Designing a minibinder against ribosomal protein eL33

How can a small helical protein grip a surface that mixes greasy side chains, polar groups and bare backbone? That is the problem at this site on large ribosomal subunit protein eL33, from a TACK group archaeon, where strands and loops place isoleucine and proline beside glycine, lysine and asparagine.

Target sequence: MSITVLKGSTGIIINYRRAKHDQKTNEILIKFPGINSEKTAAKLIGKKIIWESPKGKRIKGKIVATHGKKGTLRARMEKGIPGEAIGGQVILY

Starting binder, 70 residues in three helices: SLEEAVDAMMRAFDRLVNQGYSYAKIFDLFKEVEPTIEREHPELKRMFRNFLKAVEGPKELEEAEEAANQ

The predicted pose of the binder on its target:
């Protein structure tokens, strides 16, 4: 069975992307179940995601690159997300 | 760490898929360990629940994938 990630699928926010001397709170690393290779993850580049806070705030973003060889994706959000978002969900839309 | 925990669960998921288990069966297996995770690793509780939701997915996802591949 071929794995294809459709609208409504959810991923998990792993961490912020941390540069050696900078941390950008609007760049995050995410993973989706079933996406476990760089080749498969690359198919998601360009897709739009949204994070919703517990209070209903929504921050949109986009998958911009693969990160590593195990299916992790880098996303750029329109605004910095709070630390409470780590371990939370993003939704493909 | 959170990243290590997610990576371990994704590897377990991938191994089960490669063994022929459906997503539904894999969800059931992961659901069985949920109380243990919540008891022994309460700091991972939210992440594990979110992982279960991601594995479960909407049924539309699996059905739509089959239809889209026709």
């Amino acid at each position: 069975m071929s794995i294809t990630v459709l609208k409504g699928s959810t991923g998990i926010i792993i961490n912020y992307r941390r540069a050696k001397h900078d941390q950008k709170t609007n760049e995050i690393l995410i993973k989706f179940p079933g996406i476990n290779s760089e080749k498969t993850a690359a198919k998601l580049i360009g897709k739009k995601i949204i994070w919703e806070s517990p209070k209903g705030k929504r921050i949109k973003g986009k998958i911009v690159a693969t990160h590593g060889k195990k299916g992790t994706l880098r996303a750029r959000m329109e605004k910095g997300i709070p630390g409470e978002a780590i371990g939370g969900q993003v939704i493909l839309y | 760490s959170l990243e290590e925990a997610v990576d371990a669960m994704m590897r377990a998921f991938d191994r089960l898929v490669n063994q022929g288990y459906s997503y539904a069966k894999i969800f059931d297996l992961f659901k069985e360990v949920e109380p243990t995770i919540e008891r022994e690793h309460p700091e991972l509780k939210r992440m594990f629940r979110n992982f279960l939701k991601a594995v479960e997915g909407p049924k539309e996802l699996e059905e739509a994938e089959e239809a889209a591949n026709q």

Every structure and outcome here is computed, and none has been measured in a laboratory. The starting binder has no reliably predicted position on the target. Each variant is made from the best design so far and compared with it, and mutations always refer to the binder.

1. What does E3L/P58K do, in helices 1 and 3? Result: The pair is expected to hurt. The binder has no dependable placement before or after, so contacts cannot explain the loss. Neither mutation is kept.

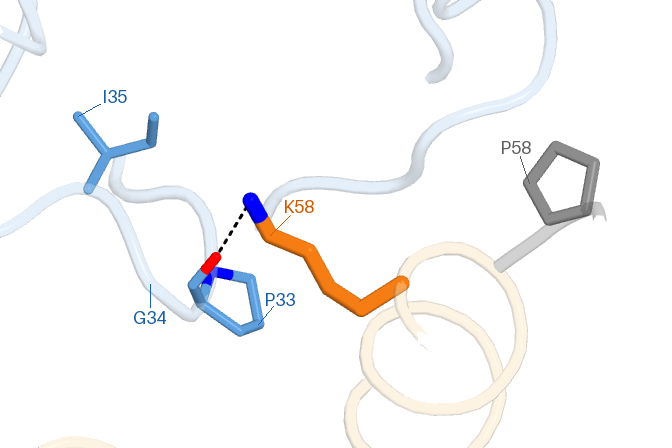
P58K near target P33, G34 and I35, with the old binder laid onto the new pose, the old side chain gray, the new one orange and target residues blue. Here and below, any dashes link polar atoms that lie close in one sampled model; a bond that most other predictions lack is treated as absent in the text.

2. What happens with M10F, in helix 1? Result: It is expected to enhance affinity and is carried forward. The binder now takes a defined position, with F10 against target I12, K31, F32 and P33. A rigid ring probably fits these nonpolar surfaces, including the lysine's hydrocarbon stem, better than flexible methionine does.

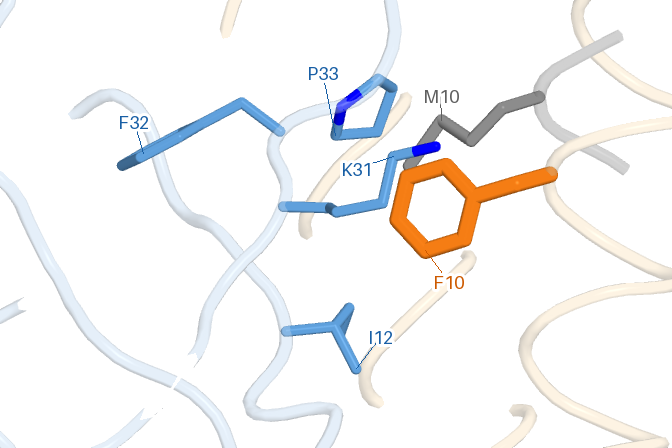
M10F with target I12, K31, F32 and P33.

3. How does F51Q, in helix 3, fare? Result: It is expected to reduce affinity sharply and is dropped. F51 only grazes target I12, yet with glutamine the placement becomes uncertain. So light a contact hardly explains this; the ring may also support the binder's own fold.

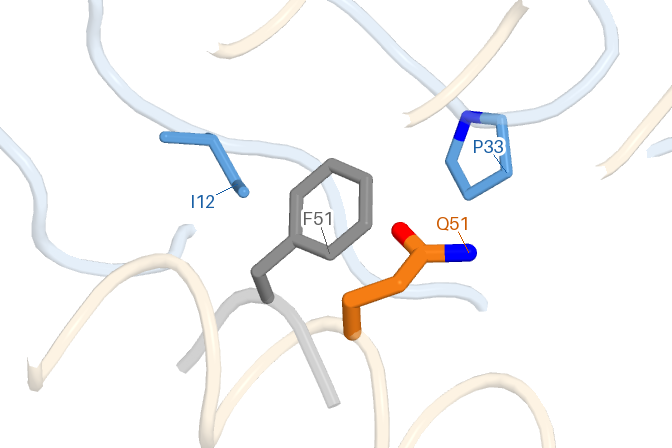
F51Q with target I12 and P33.

4. What about L2F, at the start of helix 1? Result: Predicted affinity is about the same, so L2 stays. Leucine rests on target I86, and phenylalanine reaches G87 too. The binder shifts, bringing its P58 against target G8, but the added contact brings no clear benefit.

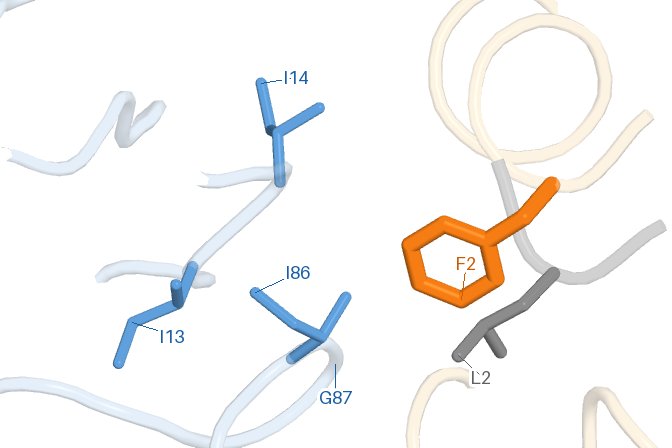
L2F with target I13, I14, I86 and G87.

5. What does F10Y do in helix 1? Result: This is expected to hurt badly, and F10 stays. The ring's fit against target I12, K31, F32 and P33 gives way to an uncertain placement. Tyrosine adds only a hydroxyl, which may lack room or a hydrogen-bond partner here.

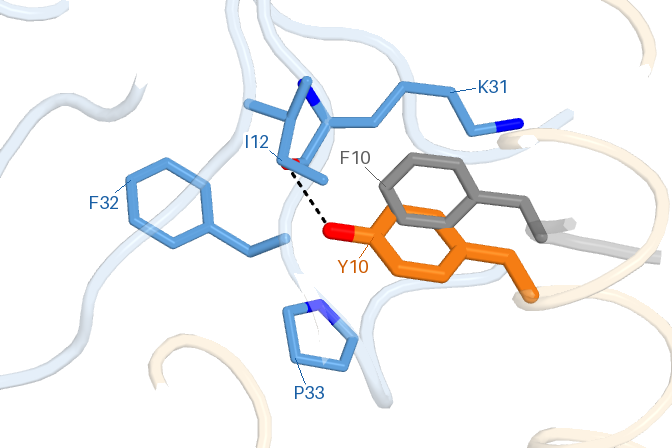
F10Y with target I12, K31, F32 and P33.

6. How does F10L/R46A, in helices 1 and 3, compare? Result: The pair is expected to reduce affinity greatly and is discarded. It removes both the ring lying on target I12 and P33 and an arginine that brushes target E84, leaving no reliable placement. Leucine may fill the space poorly, but the two effects cannot be separated.

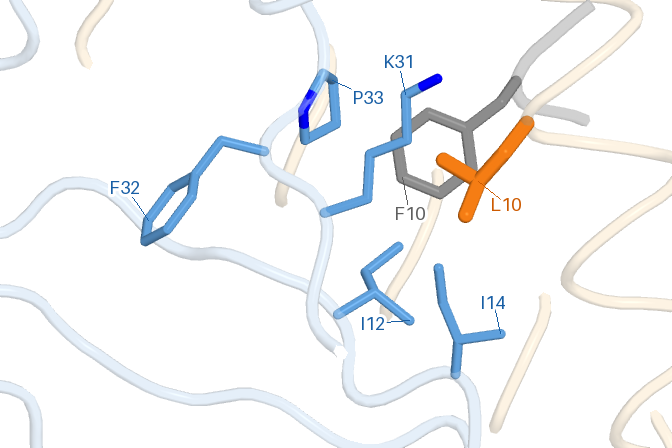
F10L with target I12, I14, K31, F32 and P33.

7. What follows from L2K/L61A, in helices 1 and 3? Result: Together they are expected to help, and both are kept. The binder shifts. L2 lay against target I86, whereas K2 lightly touches I86 and E84; L61 lay against target K7, whereas A61 has no consistent partner. A positive charge near E84 or less bulk at 61 could be responsible.

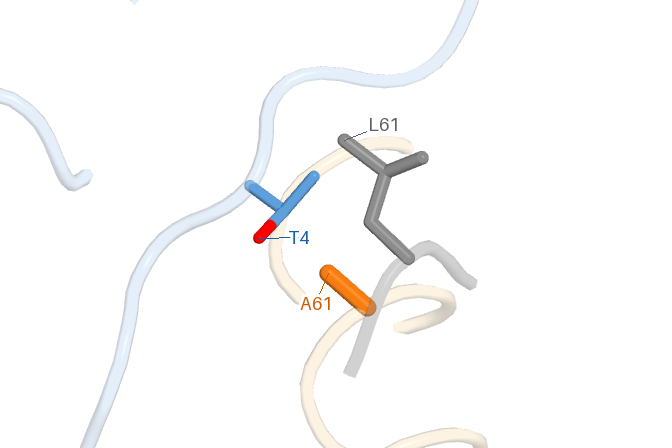
L61A near target T4, with the old binder laid onto the new pose.

8. What does N50E do in helix 3? Result: It is expected to hurt severely, so N50 remains. Asparagine hydrogen-bonds to the backbone of target G87, and with glutamate the binder loses its defined position. The longer, charged side chain cannot donate a hydrogen bond as the amide can, which may explain the loss.

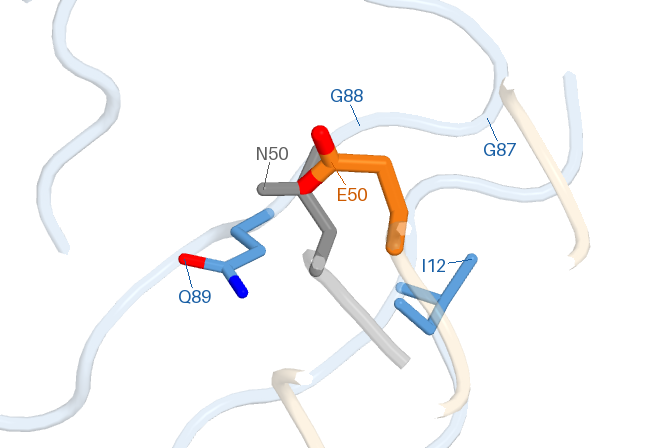
N50E with target I12, G87, G88 and Q89.

9. How does F51Y fare in helix 3? Result: It is expected to reduce affinity by a wide margin and is set aside. F51 skims target I12 and P33, while the tyrosine variant cannot be placed with confidence. As with glutamine, added polarity seems poorly tolerated.

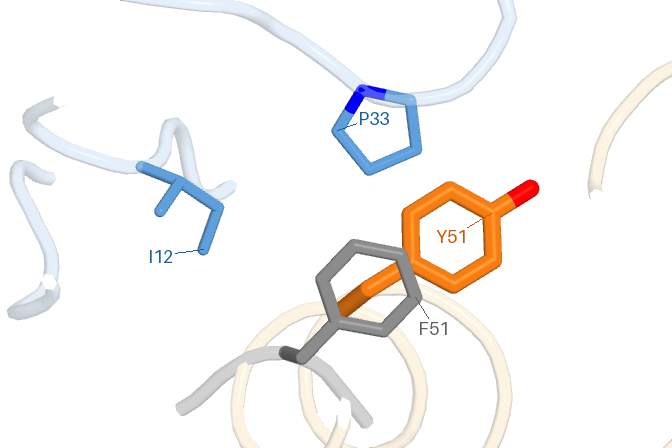
F51Y with target I12 and P33.

10. What happens with E3Q, in helix 1? Result: This mutation is expected to enhance affinity and joins the best design so far. Q3 keeps the glutamate's contact with target I86 and adds a hydrogen bond to target N15. A neutral amide plausibly sits more easily beside isoleucine than a charge does.

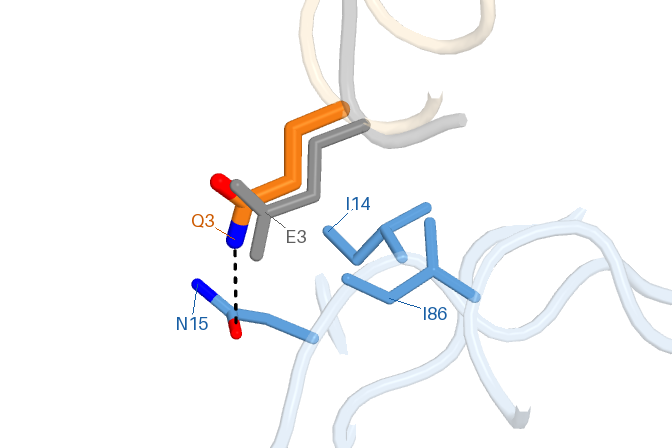
E3Q with target I14, N15 and I86.

11. What about K2L/F10I/A61L, across helices 1 and 3? Result: The combination is expected to hurt greatly and is not kept. Beforehand, K2 forms a salt bridge with target E84, F10 lies on target I12, K31 and P33, and A61 grazes target I3 and T4. Afterward the placement is unreliable, and no single mutation can be blamed.

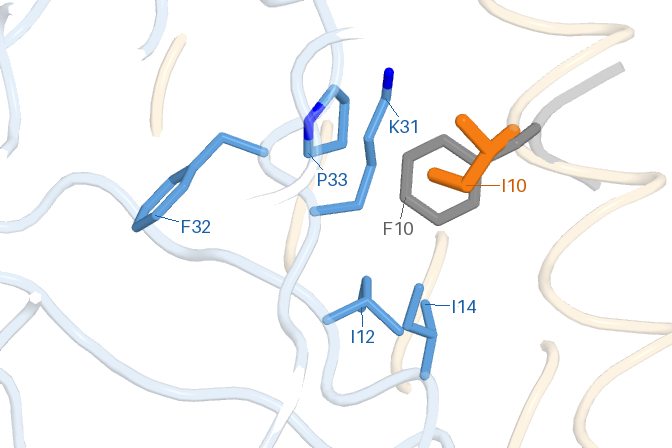
F10I with target I12, I14, K31, F32 and P33.

12. What does F10Y do in the present design? Result: Again it is expected to reduce affinity steeply, and F10 stays. Phenylalanine sits against target I12, K31 and P33, while tyrosine leaves the binder without a clear position. The repeat strengthens the inference that this spot does not suit a hydroxyl.

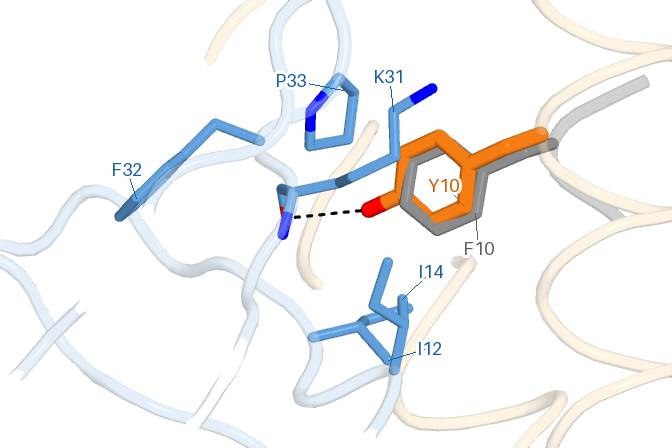
F10Y with target I12, I14, K31, F32 and P33.

13. How does F13E, in helix 1, compare? Result: It is expected to help and is carried forward. Like phenylalanine, glutamate touches target P33, but it also hydrogen-bonds to the backbone of G34. Binder Y23, in helix 2, now touches and bonds to G34 too, and F10 reaches target I14, while binder F51 and K53 loosen from target P33 and T10, respectively. This loop's exposed backbone appears to reward polar partners.

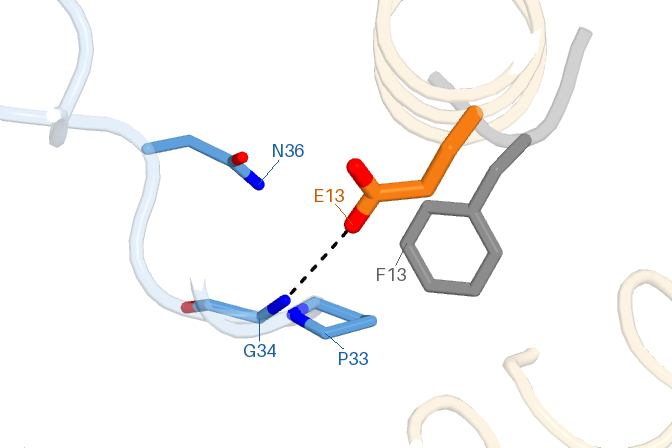
F13E with target P33, G34 and N36.

14. What follows from V6L, in helix 1? Result: Expected affinity is essentially unchanged, so V6 stays. Both side chains lie against target I12 and I14, and binder F10 loses touch with I14. The larger leucine may simply take over that surface.

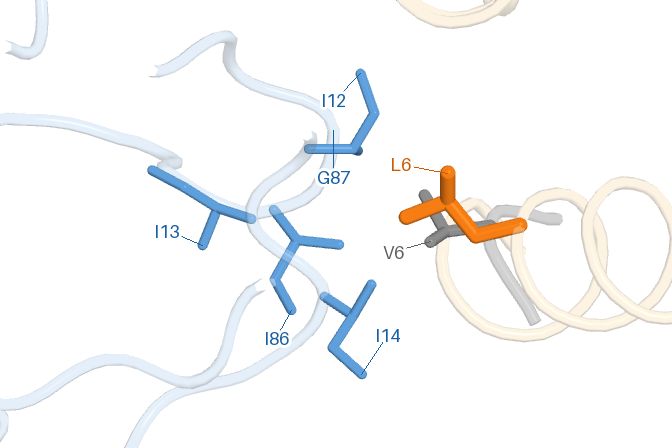
V6L with target I12, I13, I14, I86 and G87.

15. What does E60M do in helix 3? Result: It is expected neither to help nor to hurt, and is not adopted. Neither glutamate nor methionine makes lasting contact with the target, which likely explains the indifference.

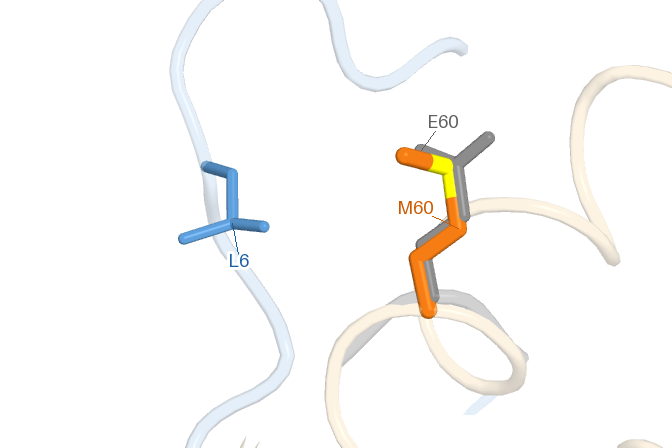
E60M with target L6.

16. How does F10Y/E13G/F51T, in helices 1 and 3, fare? Result: The trio is expected to reduce affinity drastically and is discarded. No trustworthy placement remains. The mutations alter the ring against target I12, I14, K31 and P33, remove the side chain bonded to G34, and replace the ring skimming I12 and P33. Earlier variants make F10Y a suspect, though the others may contribute.

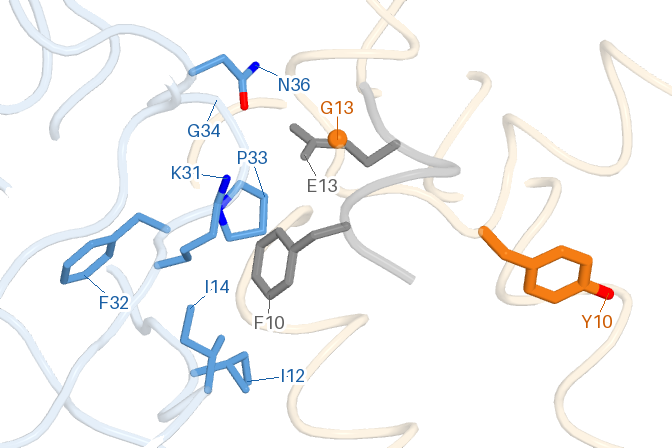
F10Y and E13G with target I12, I14, K31, F32, P33, G34 and N36, the variant laid onto the earlier design's pose.

17. What happens with F51Y in helix 3 now? Result: It is expected to hurt, though less than in variant 9, and F51 stays. The binder keeps a defined position, with tyrosine resting on target P33 where phenylalanine only brushed I12 and P33. Firmer contact does not explain a loss; the hydroxyl may carry a cost of its own.

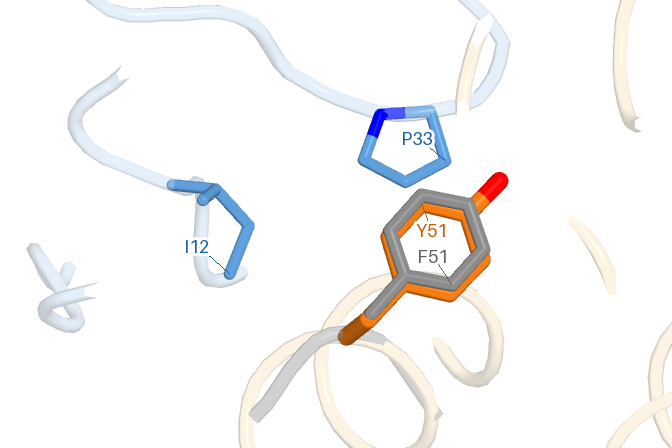
F51Y with target I12 and P33.

18. What does V6L/P58A/E65L do, in helices 1 and 3? Result: The set is expected to enhance affinity, and all three are kept. L6 holds valine's contacts with target I12 and I14. A58 touches target P33 but, unlike proline, not G34, and L65 meets target M1 where glutamate had no steady partner. Binder K2 and F10 lose contact with target E84 and I14, respectively. Since V6L alone is neutral, a more regular helix with A58 or the new nonpolar contact at 65 may contribute, but neither is isolated.

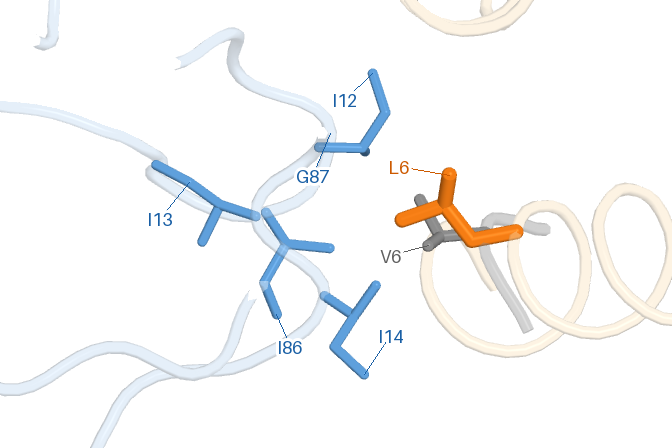
V6L with target I12, I13, I14, I86 and G87.

Variant 18 is the best design overall. It carries L2K/E3Q/V6L/M10F/F13E/P58A/L61A/E65L, has a confidently modelled interface, and is expected to bind far better than the start.

Final sequence: SKQEALDAMFRAEDRLVNQGYSYAKIFDLFKEVEPTIEREHPELKRMFRNFLKAVEGAKEAEEALEAANQ

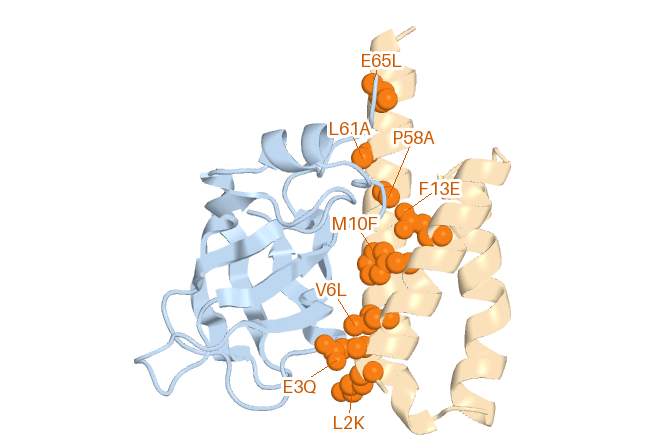
The whole final complex, with the target pale blue, the binder pale orange and side chains that differ from the start as orange spheres.

What does this target want from a binder? The predictions favor a nonpolar center over target I12, I14 and P33. Phenylalanine at binder position 10 is its key, supported by valine or leucine at 6 and small nonpolar residues at 54, 55 and 58. Phenylalanine is also favored at 51, despite little direct contact.

Around that center, the predictions favor hydrogen bonds to the target's backbone: binder E13 and Y23 to G34, N50 to G87, and the backbone of A54 to T10. Glutamine is preferred to glutamate at 3, beside target I86. With less certainty, they support lysine at 2, alanine at 61 and leucine at 65, each of which arrives with other mutations.

They argue against tyrosine at 10, tyrosine or glutamine at 51, and glutamate at 50. Leucine and isoleucine at 10 are doubtful too, although they are tested only alongside other changes.